Minibinder variants against a DUF7660 domain-containing protein

The target was a DUF7660 domain-containing protein from Bacillota.

Target sequence: MKKTLFELVNDVTDEITFLNFINELHKDRLENSDWENNSIESFLEAIHDWGKASINGLEFYEKPDNSWKRCAQILYMGKIYE

Starting minibinder, 69 residues: SEEEKAQRRIRLEEQMFLAAADYWRAERLYEEAVAAGDEESAAFWRQKMKEAMQILKELHDMLEELEAQ

Here is the predicted structure of the unmutated complex.
């Protein structure tokens, strides 16, 4: 079974798994048209805005301790956060 | 099974992640509506924030029930 992008974010623990996530995110951009952000500008805005909004977490959302995983989450939001 | 439990956990965690993103998106749009003086949009987005938080609570309870098995 092929892992989803979210499953790949959850697999991120270090530099190598982070780079694998980036490779798969790139493939997803090439293969799928369901991205909320379709320019470099909107992608960068989305990851910054979500990253900033989520710094303190929520009662039911826990920010990961692992910085590689946190960075992967932020990049993933470039696809889905508007 | 152990594998089935793990897959259900991942699905619940994904749903919680998406609902949290919905919450923060709604909060941003609420703040923009307030700044623009658009009371109708502000009320709409505040309701969306409440809905996302309720979904998060429900998902959290499901995850706790799963982990207790």

All structures described here, and all gains, losses and neutral effects, were estimated by computation rather than measured.

The first variant, F17Y in helix 1 of the binder, was predicted to be deleterious relative to the starting design. Binder F17 had sat among target F6, W50, Y61, Q73, Y76 and M77, a largely aromatic pocket. With tyrosine there, the complex could not be modelled reliably. The mutation added only a hydroxyl, which may have been costly to bury or too bulky for the space. F17 was retained.

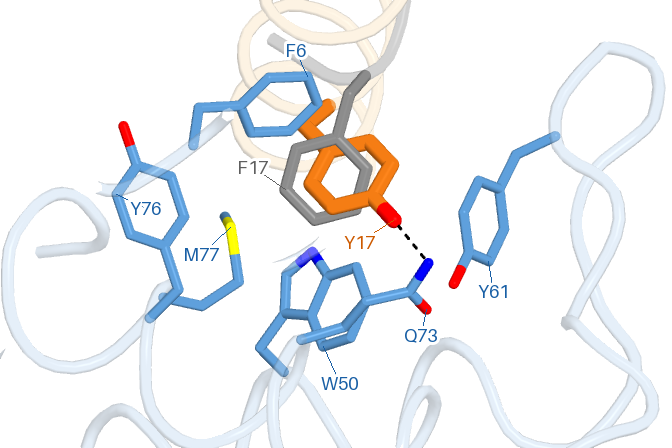
Binder F17Y with target F6, W50, Y61, Q73, Y76 and M77, showing the old side chain in gray, the new one in orange and target residues in blue. In every panel, a dashed line is a polar contact in that particular model; some don't hold up in repeat predictions, and the text doesn't count them.

M16L in helix 1 and L56A in helix 2, made together, were favored by the calculation. Both binder positions touched target F60 before and after. Nearby, binder A20 reached F60 too, and binder W24 formed a hydrogen bond to the backbone of target E59, while binder F17 traded target W50, Y61 and Q73 for I80. The shorter side chains may have let the target loop bearing F60 settle differently, but neither mutation could be credited alone. Both were carried forward.

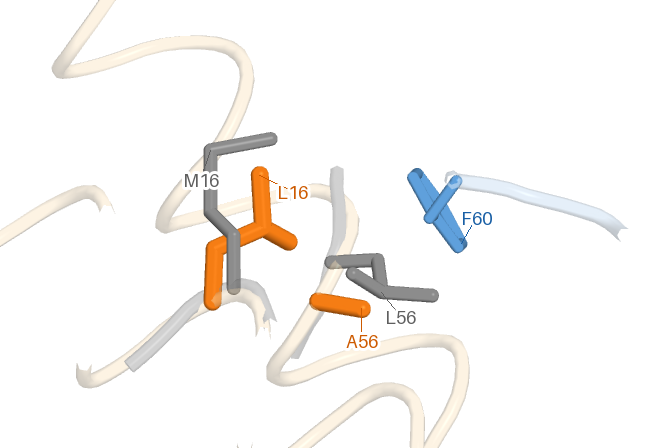
Binder M16L and L56A beside target F60, with the old binder laid onto the new pose.

A20N, in helix 1, was expected to hurt severely compared with the best design so far. Binder A20 had rested against target F60, and the asparagine variant gave no dependable binding arrangement. In this background, a larger polar group may have had no room beside the aromatic ring. The mutation was dropped.

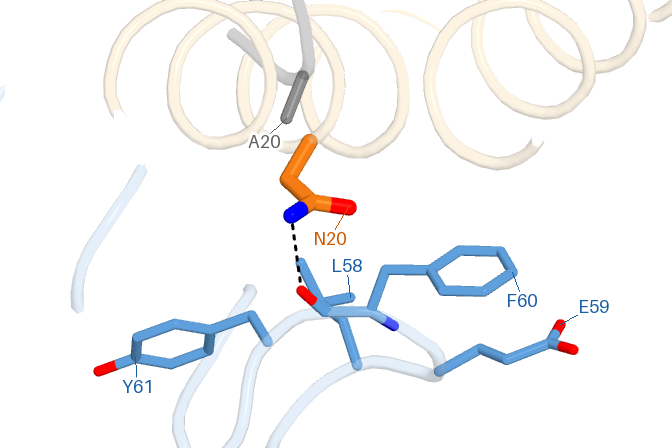
Binder A20N next to target L58, E59, F60 and Y61.

With W24I, in helix 1, predicted affinity was lower. The tryptophan had contacted target W50, L58, Y61 and M77 and bonded to the backbone of E59. Isoleucine touched target W50, A53, S54, L58 and Y81, and binder F17 moved from target I80 back to W50, Y61 and Q73. These contacts apparently did not replace the broad indole ring and its hydrogen bond, so W24 stayed.

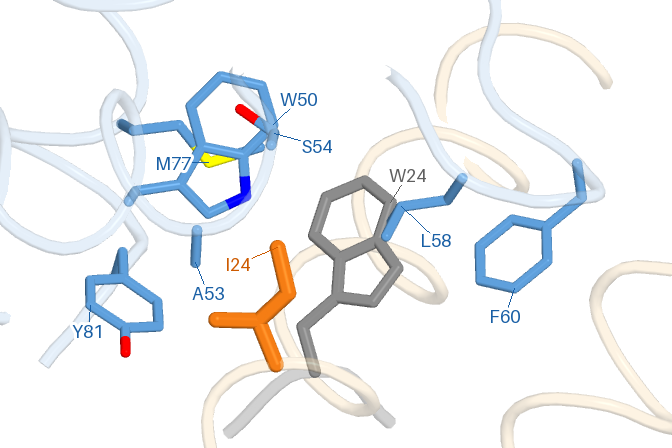
Binder W24I among target W50, A53, S54, L58, F60, M77 and Y81.

E14H, earlier in helix 1, was predicted to be beneficial. Histidine kept the glutamate's contact with target F6 and added a hydrogen bond to target Y76. Binder F17 regained target W50, Y61 and Q73 in place of I80, while binder A20 left target F60 and binder W24 lost its bond to target E59. A ring capable of hydrogen bonding plausibly suited the rim of the aromatic pocket better than a carboxylate. E14H joined M16L and L56A in the best design so far.

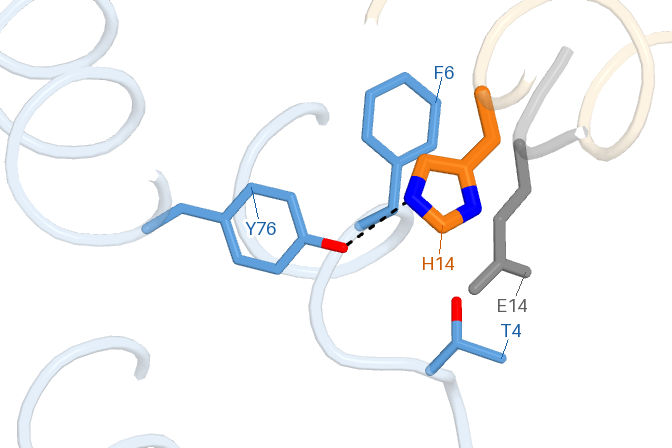
Binder E14H with target T4, F6 and Y76.

A20N was then made in the design carrying H14, and the calculation favored it. Binder A20 had only grazed target L58 and Y61, whereas asparagine packed against both and formed a hydrogen bond to the backbone of target F60. This variant differed from the earlier, strongly disfavored A20N variant only at position 14. The shift that accompanied H14 may have opened room for the amide, an example of how a mutation's effect can depend on its background. N20 was carried forward.

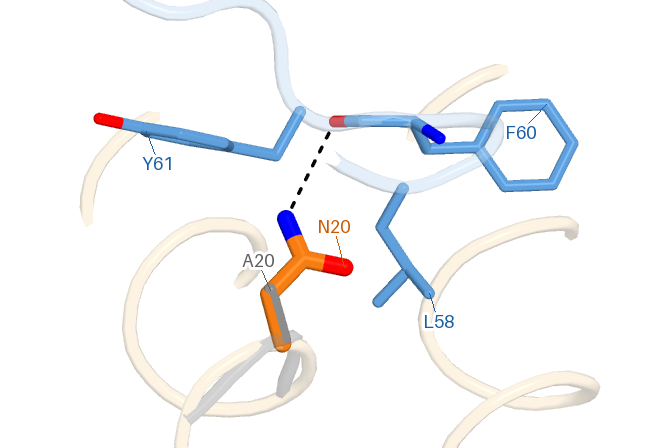
Binder A20N alongside target L58, F60 and Y61.

A56E, in helix 2, lowered predicted affinity. Glutamate contacted target F60, as alanine had, but the neighboring interactions changed. Binder N20 lost target L58 and its bond to the F60 backbone, bonding to target W50 instead. Binder W24 gained target Y81 but lost a hydrogen bond to the backbone of target A53. A longer, charged side chain beside the phenyl ring may have unsettled the fit of the target loop. A56 was kept.

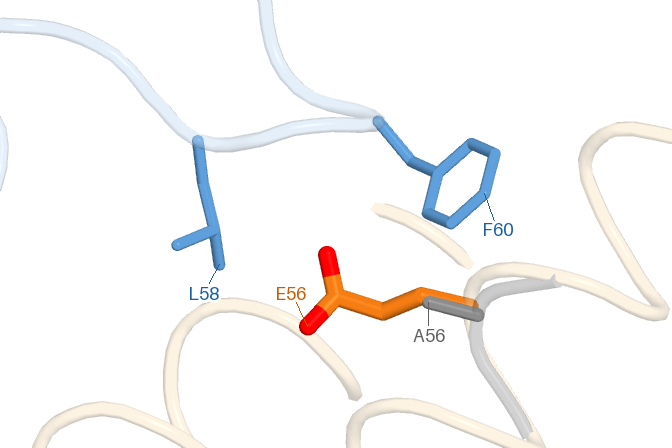
Binder A56E near target L58 and F60.

The combination of A21V and R28A, both in helix 1, was disfavored. Valine kept the contact of binder A21 with target Y81 and added target M77. Binder R28 had bonded to the backbone of target E82, whereas alanine merely brushed target Y81. Binder F17 also lost target W50, binder L18 lost target I80, and the backbone of binder R25 lost its hydrogen bond to target Y81. Crowding at position 21 or the missing arginine could each have been responsible. Neither mutation was tested alone, and neither was kept.

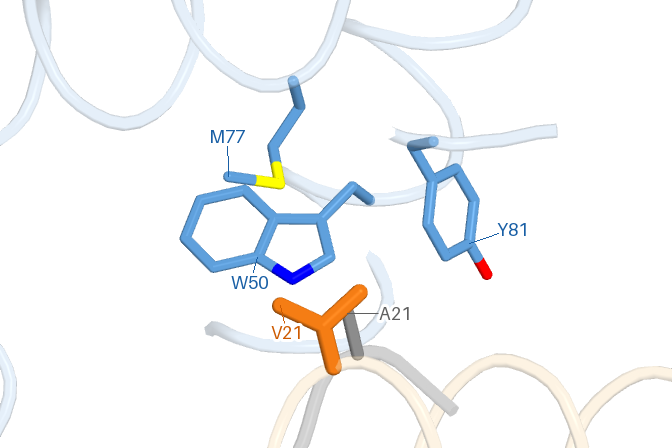
Binder A21V with target W50, M77 and Y81.

R25F, in helix 1, was predicted to be neutral. Phenylalanine preserved the packing against target Y81 and E82, as well as the hydrogen bond from the binder backbone to Y81, but gave up the arginine's salt bridge with E82. That charge pair may have contributed little, as is common near solvent, or the ring's packing may have made up for it. The best design so far retained R25.

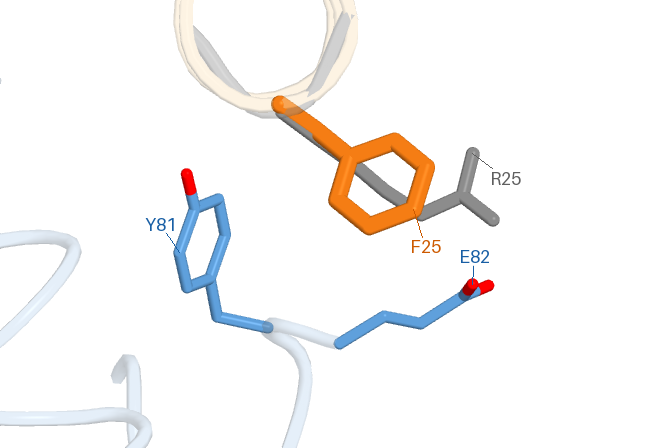
Binder R25F against target Y81 and E82.

W24I, now in the background containing H14 and N20, was expected to hurt. Here the tryptophan had spanned target W50, A53, S54, G57, L58 and Y61 and bonded to the backbone of A53. Isoleucine lost G57, Y61 and the hydrogen bond while picking up target Y81. Binder A21 shifted from target Y81 to M77, binder R25 lost its backbone bond to Y81, and binder M53 lost target L58. The decline in both backgrounds suggested that the site needed more than a compact hydrophobic group, and W24 remained.

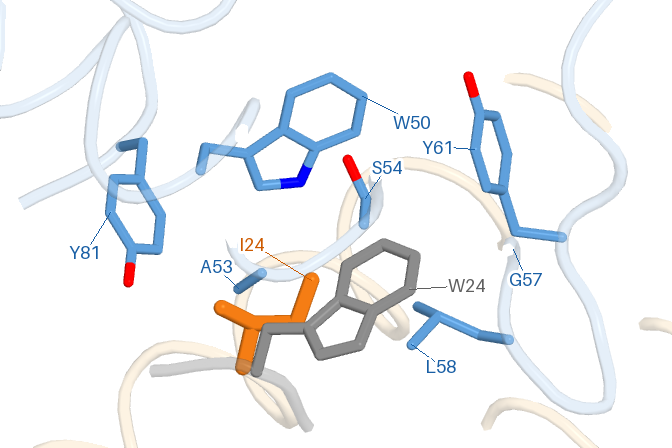
Binder W24I surrounded by target W50, A53, S54, G57, L58, Y61 and Y81.

Pairing W24I with H60A, in helix 2, gave a much lower predicted affinity than the best design so far. Isoleucine reached target W50, A53, L58 and Y81, without the tryptophan's hydrogen bond or its contacts with S54, G57 and Y61. Binder A60 still touched target F60, as the histidine had. Binder Y23 lost target L58, and binder A21 and R25 changed as they had with W24I alone. The larger drop suggested an added cost from H60A, at least alongside I24, perhaps through weaker support of the target loop. Both mutations were discarded.

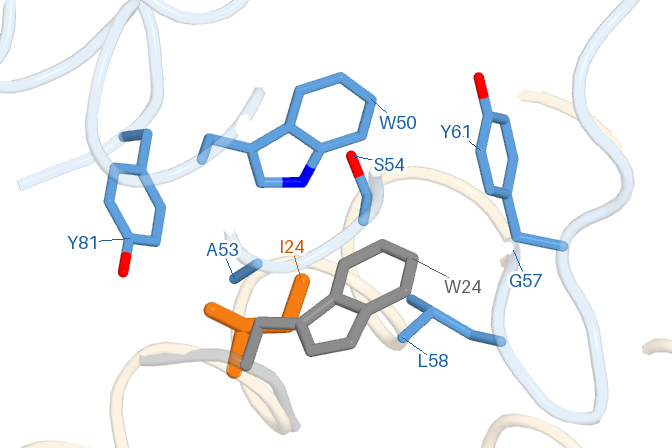
Binder W24I in the double variant, with target W50, A53, S54, G57, L58, Y61 and Y81.

N20Q left predicted affinity about the same. Glutamine kept the asparagine's contacts with target L58 and Y61 and its bond to the F60 backbone, adding packing against F60 and a bond to the Y61 backbone. Binder L16 gained target F60, while binder A56 lost it and binder W24 lost target G57. Either amide seemed able to engage the loop, with the gains of the longer one possibly offset nearby. N20 stayed in place.

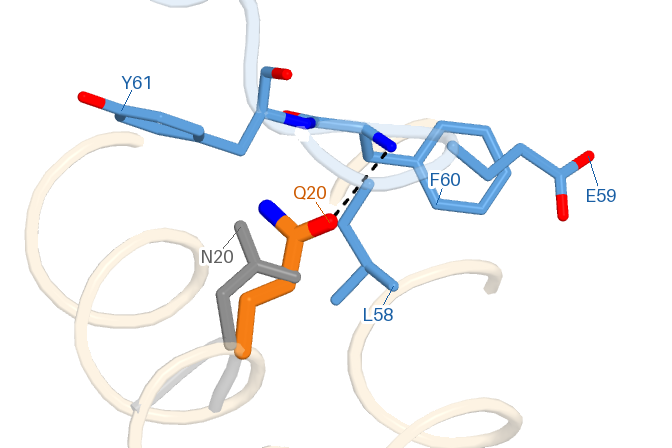
Binder N20Q beside target L58, E59, F60 and Y61.

N20S, at the same position, was predicted to be deleterious. Serine made only glancing contact with target L58, F60 and Y61 and lacked the hydrogen bond to the F60 backbone, although binder A21 gained target M77. Serine was probably too short to reach the loop as the amides did, so polarity alone did not suffice. The variant was set aside.

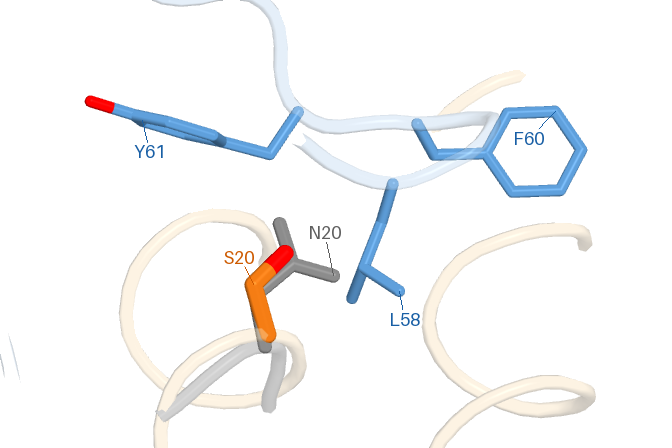
Binder N20S with target L58, F60 and Y61.

The next mutation, Y23R in helix 1, was strongly disfavored by the calculation. Binder Y23 had lain against target L58, and with arginine the binder could not be placed on the target with confidence. A flexible, charged side chain was presumably a poor substitute for a flat ring covering an exposed leucine, though there were no reliable new contacts to check this against. Y23 was retained.

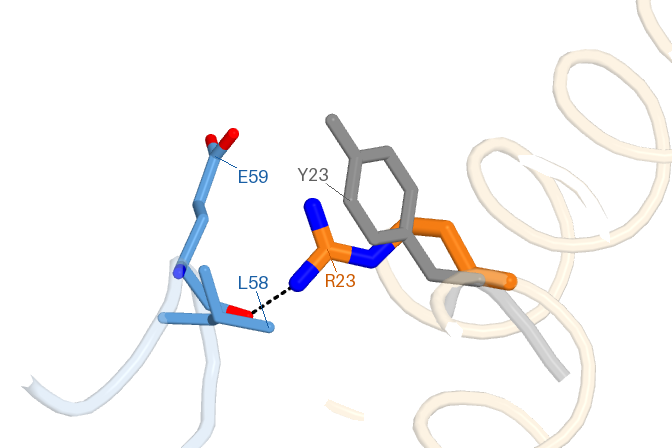
Binder Y23R near target L58 and E59.

Y23M was expected to hurt greatly. Unlike tyrosine, methionine held no consistent contact with target L58 or any other target residue. The adjacent binder W24 lost target W50 and S54 and its bond to the A53 backbone. Binder N20 gained packing against target F60 and binder R28 gained a salt bridge with target D49, evidently without making up the difference. Since a hydrophobic replacement also fared badly, the tyrosine ring may have both covered L58 and helped seat W24. The mutation was not kept.

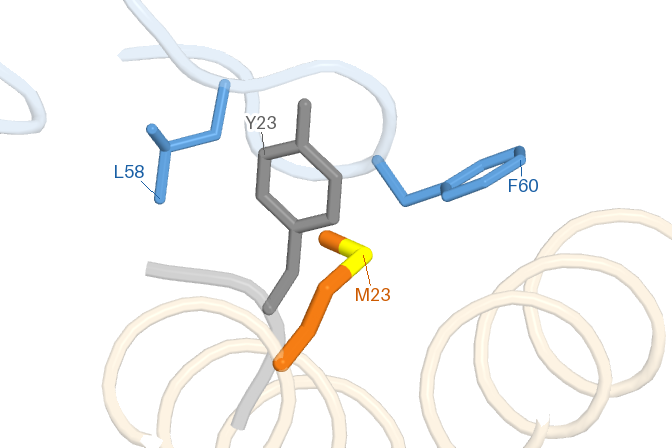
Binder Y23M next to target L58 and F60.

For L16V, in helix 1, predicted affinity was lower. Leucine and valine each only skimmed target F60, so the contacts did not explain the result. One possibility was that valine, which branches at its beta carbon, suited the helix less well than leucine or the original methionine. L16 remained.

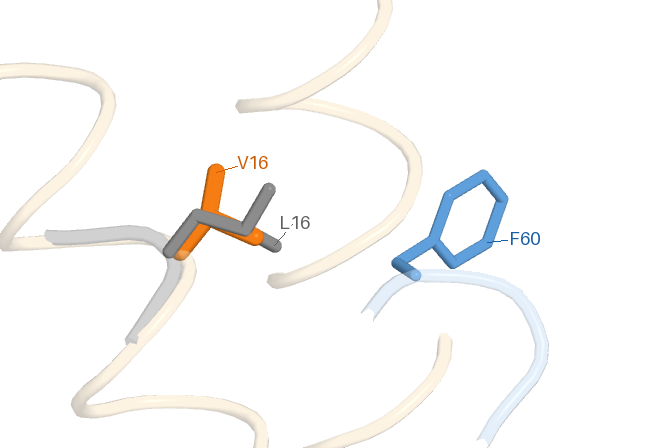
Binder L16V beside target F60.

F17M in helix 1, combined with H60S in helix 2, was predicted to be highly deleterious. Binder F17 had filled the pocket of target F6, W50, Y61, Q73, Y76 and M77, and binder H60 had leaned on target F60. No trustworthy model of the complex emerged once both were replaced. Losing a ring from either site could have loosened the fit, and their separate shares were unknown. Neither mutation was adopted.

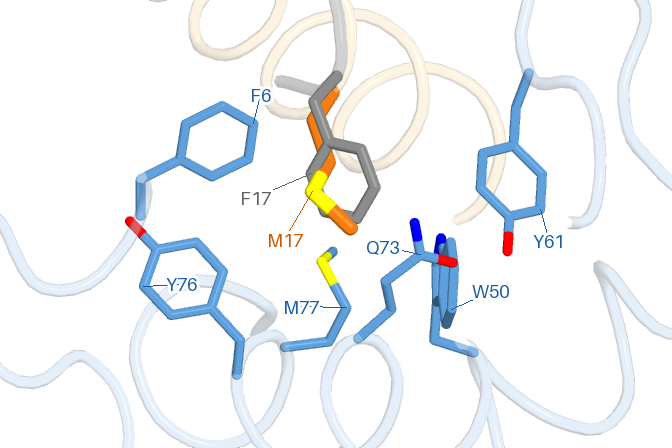
Binder F17M with target F6, W50, Y61, Q73, Y76 and M77.

The best design overall carried E14H, M16L, A20N and L56A. The calculation favored it over the starting design by a wide margin, and its interface was modelled with confidence.

Final sequence: SEEEKAQRRIRLEHQLFLANADYWRAERLYEEAVAAGDEESAAFWRQKMKEAMQIAKELHDMLEELEAQ

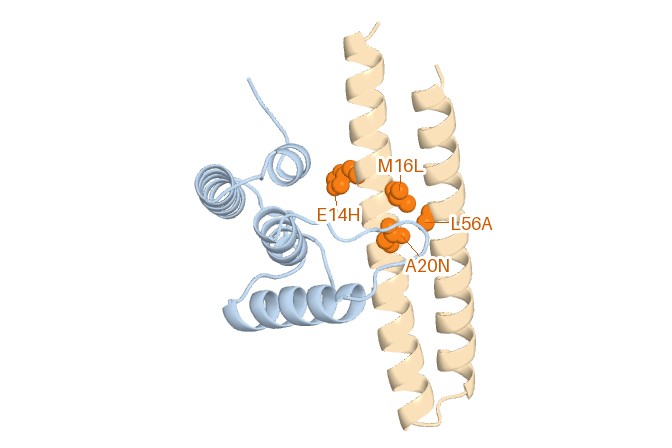
The whole final complex, with the target in pale blue, the binder in pale orange and the side chains of E14H, M16L, A20N and L56A as orange spheres.

Against this target, the predictions favored an interface built on aromatic side chains of binder helix 1. Position 17 called for phenylalanine in the pocket around target F6, W50, Y61 and Y76, where even an added hydroxyl was disfavored. Position 23 called for tyrosine over target L58, and position 24 for tryptophan, with its broad surface and hydrogen bond to the target backbone. Polar groups were favored where they could pack and hydrogen bond at once: histidine at binder position 14, facing target Y76, and, with H14 present, asparagine or glutamine at position 20, facing the backbone of target F60.

Around the ring of target F60, the predictions favored binder L16 together with a small A56, and retaining binder H60. Near target Y81 and E82, they favored keeping binder A21 and R28 as a pair, while position 25 accepted arginine or phenylalanine. The binder changes to avoid, by the same calculations, were the nonaromatic replacements tried at 23 and 24, glutamate at 56, valine at 16, serine at 20, and asparagine at 20 while position 14 was still glutamate.